The binder, an 89-residue minibinder, covers a helical surface on the TnpV protein from Lachnospiraceae. Methionine, leucine and isoleucine side chains make up the middle of this surface, with basic and acidic residues around its rim.

Target sequence: MYYPDLGLSEGTGYSIGKYGRLRRKYLQEERKEEDFRLFLNGELNEHLRRVDEACEQRMEVLIEQMMGRLGVTEQLKAENQMKWVGMTNNIRNLAEEIVVEEIVYQ

Starting binder: MSEQLRQLKEVVIMVLRYLLDYPDDPDVRRLIRKALKRLRGEAESEGFEEIASIARILRKILRKLKSSKRFSSEDISQFRSLIRQLESL

Structure prediction before any mutation:
Amino acid sequence: MYYPDLGLSEGTGYSIGKYGRLRRKYLQEERKEEDFRLFLNGELNEHLRRVDEACEQRMEVLIEQMMGRLGVTEQLKAENQMKWVGMTNNIRNLAEEIVVEEIVYQ
Amino acid sequence: MSEQLRQLKEVVIMVLRYLLDYPDDPDVRRLIRKALKRLRGEAESEGFEEIASIARILRKILRKLKSSKRFSSEDISQFRSLIRQLESL
Repeated sequence: MYYPDLGLSEGTGYSIGKYGRLRRKYLQEERKEEDFRLFLNGELNEHLRRVDEACEQRMEVLIEQMMGRLGVTEQLKAENQMKWVGMTNNIRNLAEEIVVEEIVYQ
Repeated sequence: MSEQLRQLKEVVIMVLRYLLDYPDDPDVRRLIRKALKRLRGEAESEGFEEIASIARILRKILRKLKSSKRFSSEDISQFRSLIRQLESL
């Protein structure tokens, strides 16, 4: 089934971020009827925008909480920048797996 | 051992120590499950079977605790022993 791109991969890219694009891919591959229904009802772009916003908000909260609980602080950054970077990168990657599973792949 | 695997192992150790103090934190329980799965896979890929085995055992223990908000004293002792083993590797 083919239908036009609603501007999700073109233009400036400011309206839909990576989680919205990942959601669209998931809909197209695993939820074809929902993808088509959202498109026909003119709801697809708003849905993808809401997923983007929900994921970004959840990521921000989760990372902040994990960094605080695990002692990943500005003091650690000043004392051992390489450790701080490594911990932050791992926390971000793990948080993303959680957020994508709980919001995007539904 | 790659720097990526070493950093992941350090994060796993820190999260496990947090869980000993706060065992019913649902976000941390989800985070450690993902971290242990990744640790096992990366350790296997690089040939560090001891680390992979420890990650597998820890995930098994955490599955037993899925509906519980407390560790048994036996589970706490095993957790501490496995953490010390990870720190030594």

All structures and outcomes here are computed by a model, and no binding was measured. Each candidate makes substitutions in the binder and is compared with the reference, the best design up to that point.

## Candidate 1

The substitution is L to M at position 31, in helix 2, where the leucine packs against target M66 and L94. The candidate ranks level with the starting design, which remains the reference. Methionine keeps those contacts and also reaches target I98, so this nonpolar patch appears to accept either side chain.

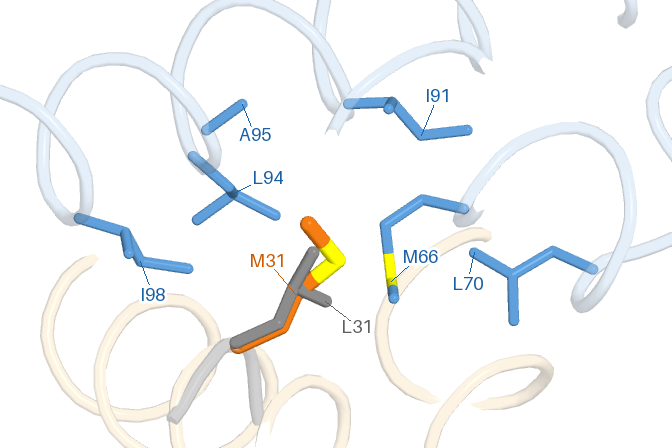
L to M at position 31 near target M66, L94 and I98, with the old side chain gray, the new one orange and target residues blue. In every panel, a dashed line is a polar contact in that particular model; a bond that most other predictions lack is treated as absent in the text.

## Candidate 2

Next is R to K at position 30, in helix 2. The arginine forms a salt bridge with target E102, rests on I98 and hydrogen-bonds to its backbone, and lies near the like-charged R58.

The candidate is predicted to bind more tightly and becomes the reference. Lysine gives up the hydrogen bond but keeps the salt bridge and the I98 contact, still close to R58. Binder L31 now reaches target I98, while binder D27 comes near the acidic target E102. The slimmer cation may let the helix settle better, though these mixed changes do not clearly explain the gain.

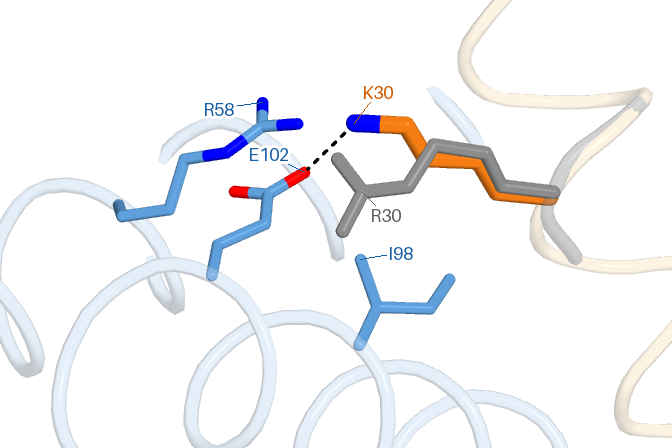
R to K at position 30, with target R58, I98 and E102.

## Candidate 3

This candidate combines E to R at position 3, L to V at position 8, K to P at position 30 and R to E at position 38. On the target, the old residues respectively graze M82, rest on N90, pair with E102 and pair with E97.

It is much less likely to bind, by the model, which cannot place it with confidence. Proline may disrupt helix 2, and a glutamate would face the like-charged target E97, but neither effect is isolated.

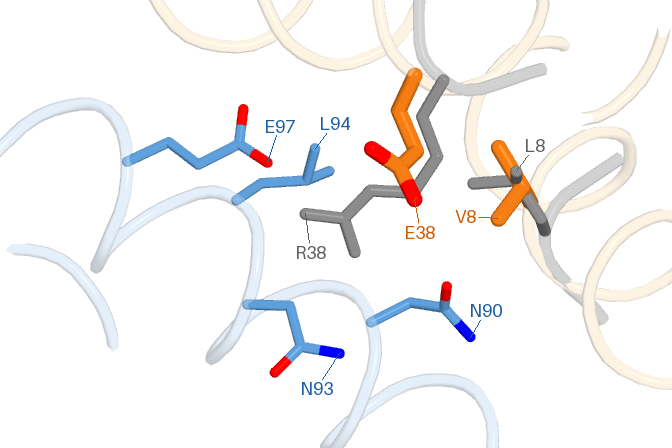
R to E at position 38 and L to V at position 8, with target N90, N93, L94 and E97.

## Candidate 4

A to L at position 35 replaces a helix 2 alanine that sits against target L94. The substitution is predicted to weaken binding greatly, and no reliable pose emerges. The helices probably approach too closely here to admit a larger side chain.

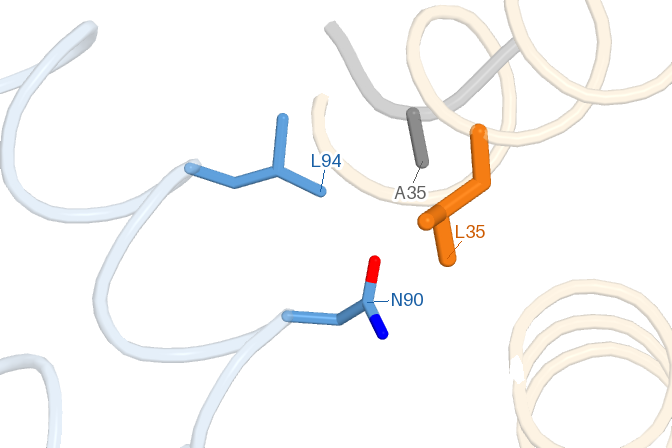
A to L at position 35, with target N90 and L94.

## Candidate 5

The substitutions are E to R at position 3, M to E at position 14, V to M at position 28 and K to R at position 37. Binder E3 grazes target M82, M14 lies on target M87, V28 touches target M66, and K37 has no stable partner.

The candidate ranks higher, and the reference now carries all four alongside K30. R3 packs on target M82, and M28 reaches target R69 and L70 in place of M66. E14 stays on target M87 and takes over the salt bridge to target K83 from binder E10, while R37 pairs with target E97. Longer reach and matched charges plausibly help, but no single substitution can be credited.

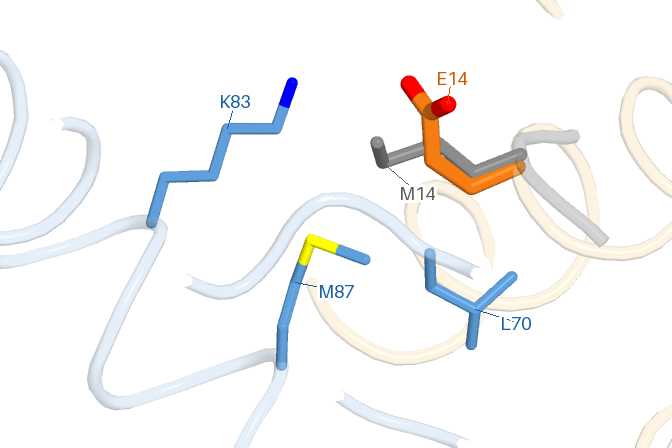
M to E at position 14, with target L70, K83 and M87.

## Candidate 6

Here the changes are R to V at position 3, L to Q at position 8, D to V at position 27 and M to F at position 28. Binder R3 rests on target M82, L8 brushes target N90, D27 pairs with target R58 and touches L62, and M28 covers target R69 and L70.

The model predicts weaker binding, so the reference stands. V3 loses the target, Q8 still only brushes N90, and V27 keeps L62 without the salt bridge. F28 adds target M66, which apparently does not offset the rest.

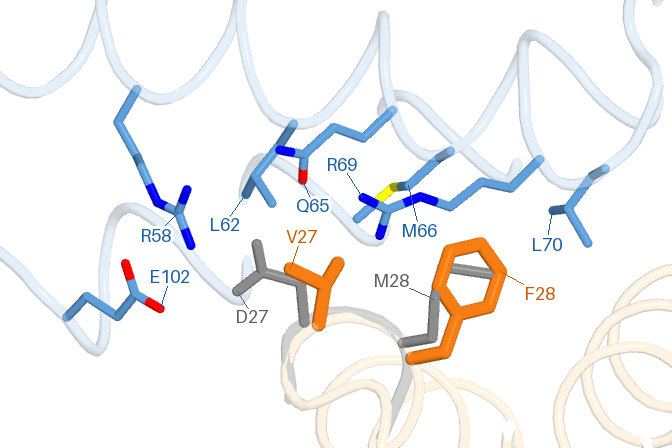
D to V at position 27 and M to F at position 28, with target R58, L62, M66, R69 and L70.

## Candidate 7

Q to A at position 7 shortens a helix 1 residue lying over target G86. Predicted binding is essentially unchanged, and the reference is kept. Alanine still touches G86, suggesting that the amide is dispensable. Elsewhere, binder R38 gains target L94, while binder V11 loses target N90 and binder E14 loses its bridge to target K83.

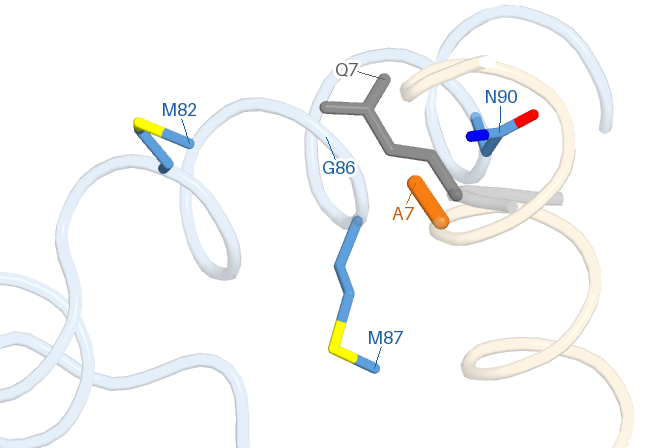
Q to A at position 7, with target G86, M87 and N90.

## Candidate 8

R to E at position 56 reverses a charge in helix 3, at a residue with no lasting target contact. The candidate ranks about the same and is not carried forward. The glutamate also lies off the interface, which probably explains why its charge matters little.

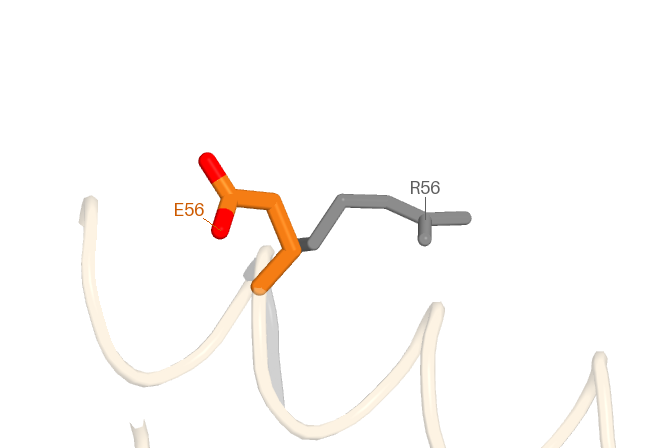
R to E at position 56, with no target residue near enough to draw.

## Candidate 9

This set comprises Q to R at position 7, E to F at position 14, D to Y at position 27 and M to I at position 28. The old residues meet target G86, K83 and M87, R58 and L62, and R69 and L70, respectively.

The candidate ranks far lower, with no dependable pose. Losing the acidic partners of target K83 and R58 could contribute, as could crowding over G86.

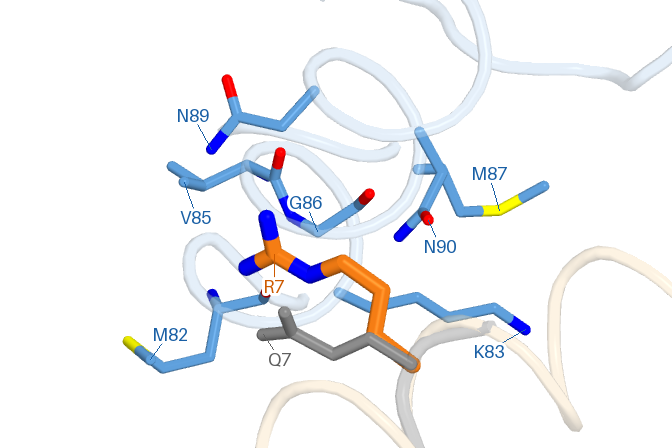
Q to R at position 7, laid onto the reference pose, with target G86, M87 and N90.

## Candidate 10

V to R at position 11 alters a helix 1 residue that packs on target M87 and N90. The candidate is predicted to bind much more weakly. It adopts a different pose, where the arginine pairs with target D35, lies on F36 and F39, and approaches R24. A long, charged side chain probably cannot fit the valine's original place.

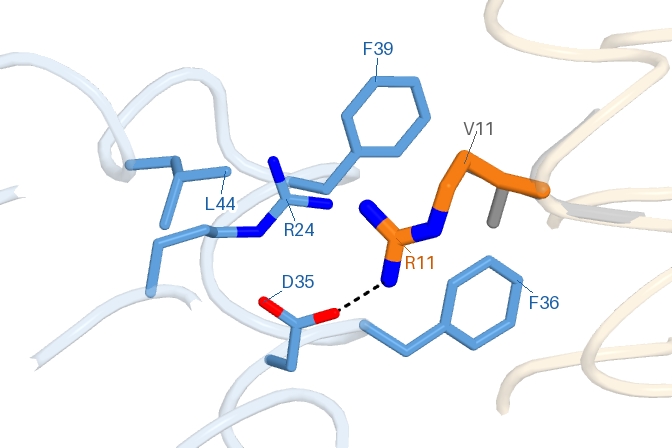
V to R at position 11, with the old binder laid onto the new pose, beside target R24, D35, F36 and F39.

## Candidate 11

K to Y at position 30 replaces the lysine that touches target I98 and pairs with E102. By the model, binding becomes far less likely. Tyrosine keeps I98 and hydrogen-bonds to target E101, but the E102 bridge is gone, and binder D27 leaves target R58 and L62 for R69. Since arginine and lysine both fare better, positive charge seems important here.

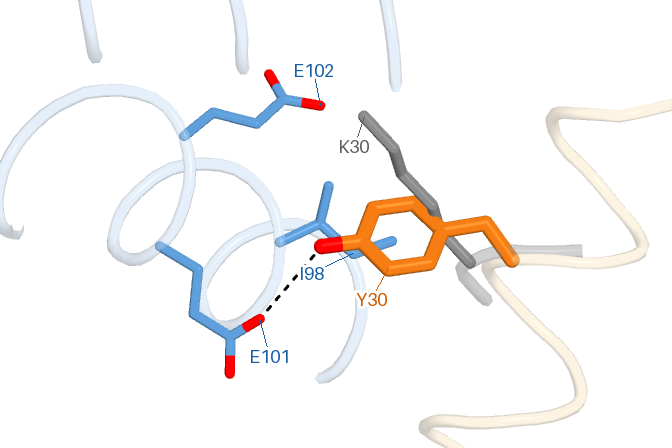
K to Y at position 30, with target I98, E101 and E102.

## Candidate 12

The candidate carries E to Y at position 10, V to I at position 11, E to R at position 14 and D to Y at position 27. Binder E10 skims target K83, V11 rests on target M87 and N90, and E14 and D27 pair with target K83 and R58.

Together they are predicted to weaken binding sharply. Y10 packs on target K83 and M87, I11 keeps the valine's contacts, and R14 turns to target L70. Y27 hydrogen-bonds to target R58 and lies against it, L62 and I98. The added packing seems a poor exchange for the lost salt bridges, though the causes cannot be separated.

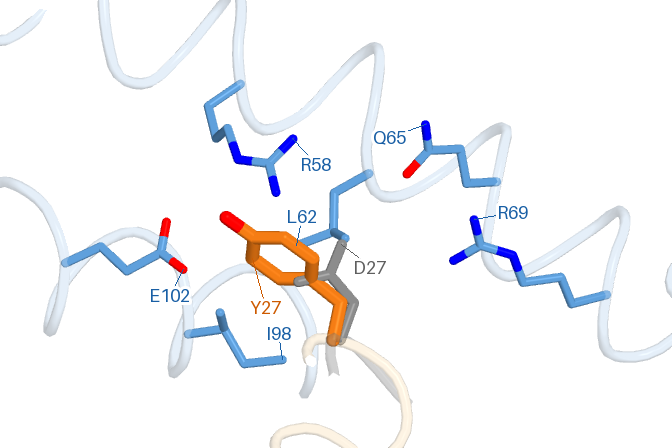
D to Y at position 27, with target R58, L62 and I98.

## Candidate 13

The substitutions are Q to L at position 7, V to I at position 15, K to Y at position 34 and R to K at position 37. Binder Q7 and V15 touch target G86 and L70, while K34 and R37 pair with target E101 and E97.

This candidate ranks far below the reference. L7 and I15 keep their partners, Y34 packs on target E97, I98 and E101 without a salt bridge, and K37 has no steady contact. Binder E14 also loses its bridge to target K83. The reduced charge pairing is a plausible cause.

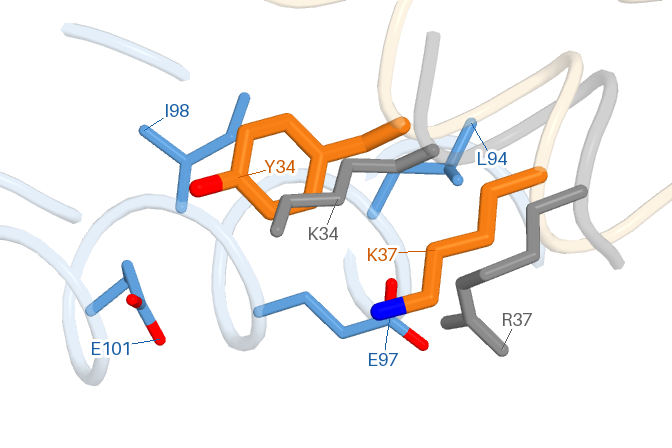
K to Y at position 34 and R to K at position 37, with target E97, I98 and E101.

## Candidate 14

This one joins E to M at position 10, V to I at position 11, D to N at position 27 and A to R at position 35. On the target, the old residues respectively skim K83, cover M87 and N90, pair with R58 and abut L94.

The model finds it far less likely to bind and gives no trustworthy pose. Bulk at position 35 is a suspect, given candidate 4, and asparagine also removes the charge facing target R58.

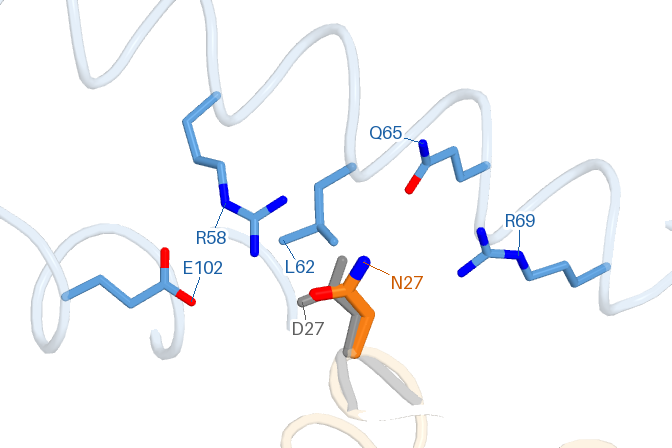
D to N at position 27, laid onto the reference pose, with target R58, L62 and E102.

## Candidate 15

R to K at position 33 changes a helix 2 residue that has no consistent target partner. The ranking is about the same, and the reference is retained. Lysine finds no partner either, so the position appears peripheral.

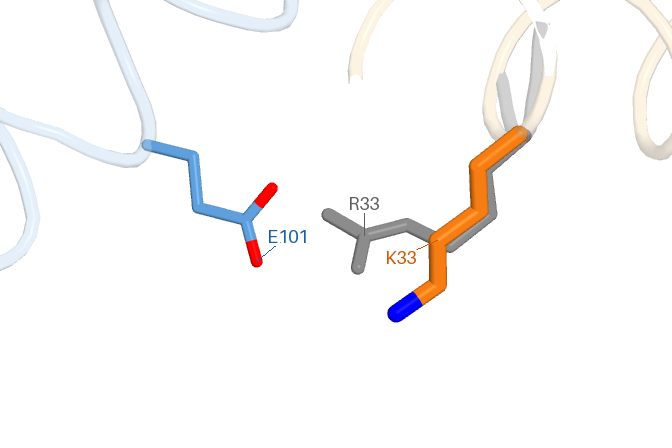
R to K at position 33, with target E101.

## Candidate 16

The changes are R to G at position 3, L to S at position 31, R to K at position 33 and R to Q at position 38. Binder R3 rests on target M82, L31 fills the patch of target M66, L94 and I98, R33 is unpaired, and R38 pairs with target E97.

Predicted binding is much weaker. G3 and K33 make no steady contact, S31 hardly reaches the patch, and Q38 trades the salt bridge for hydrogen bonds to target N93 and E97. Lost nonpolar packing probably contributes, whereas K33 alone made little difference.

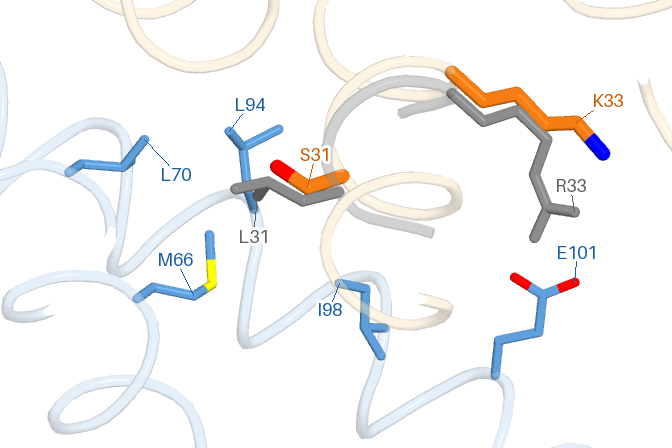
L to S at position 31 and R to K at position 33, with target M66, L94, I98 and E101.

## What the predictions favor

The best design overall is candidate 5, with R3, E14, M28, K30 and R37 as its changes from the start. It ranks far higher than the starting design, and its interface is predicted with confidence.

Final binder: MSRQLRQLKEVVIEVLRYLLDYPDDPDMRKLIRKALRRLRGEAESEGFEEIASIARILRKILRKLKSSKRFSSEDISQFRSLIRQLESL

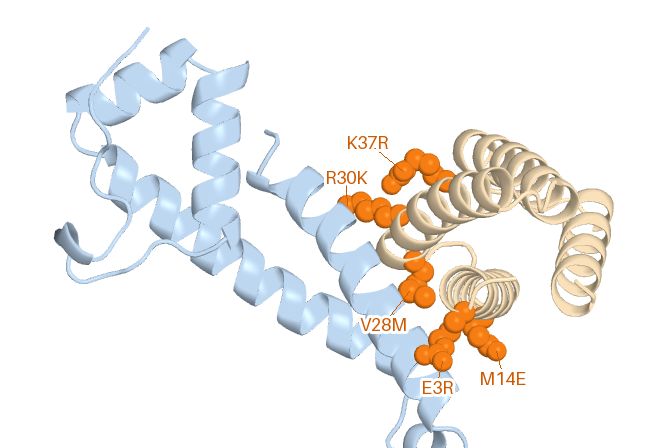
The whole final complex, with the target pale blue, the binder pale orange and side chains that differ from the start as orange spheres.

In the middle of the site, the predictions favor nonpolar side chains of fitting size. Binder position 31 takes leucine or methionine against target M66, L94 and I98, and binder V15 and M28 cover target L70. Binder V11 on target M87 and A35 on target L94 are best left compact, since arginine at the first and leucine at the second each rank far lower.

At the rim, the predictions favor complementary charges. Binder E14, D25 and D27 face target K83, R69 and R58, while binder K30, K34, R37 and R38 face the acidic stretch of target E97, E101 and E102. Position 30 prefers lysine to arginine, and tyrosine is best avoided there. Every candidate that replaces one of these paired residues with an uncharged one ranks lower, although most carry other substitutions too. Position 7 tolerates alanine, and the changes tried at positions 33 and 56 matter little.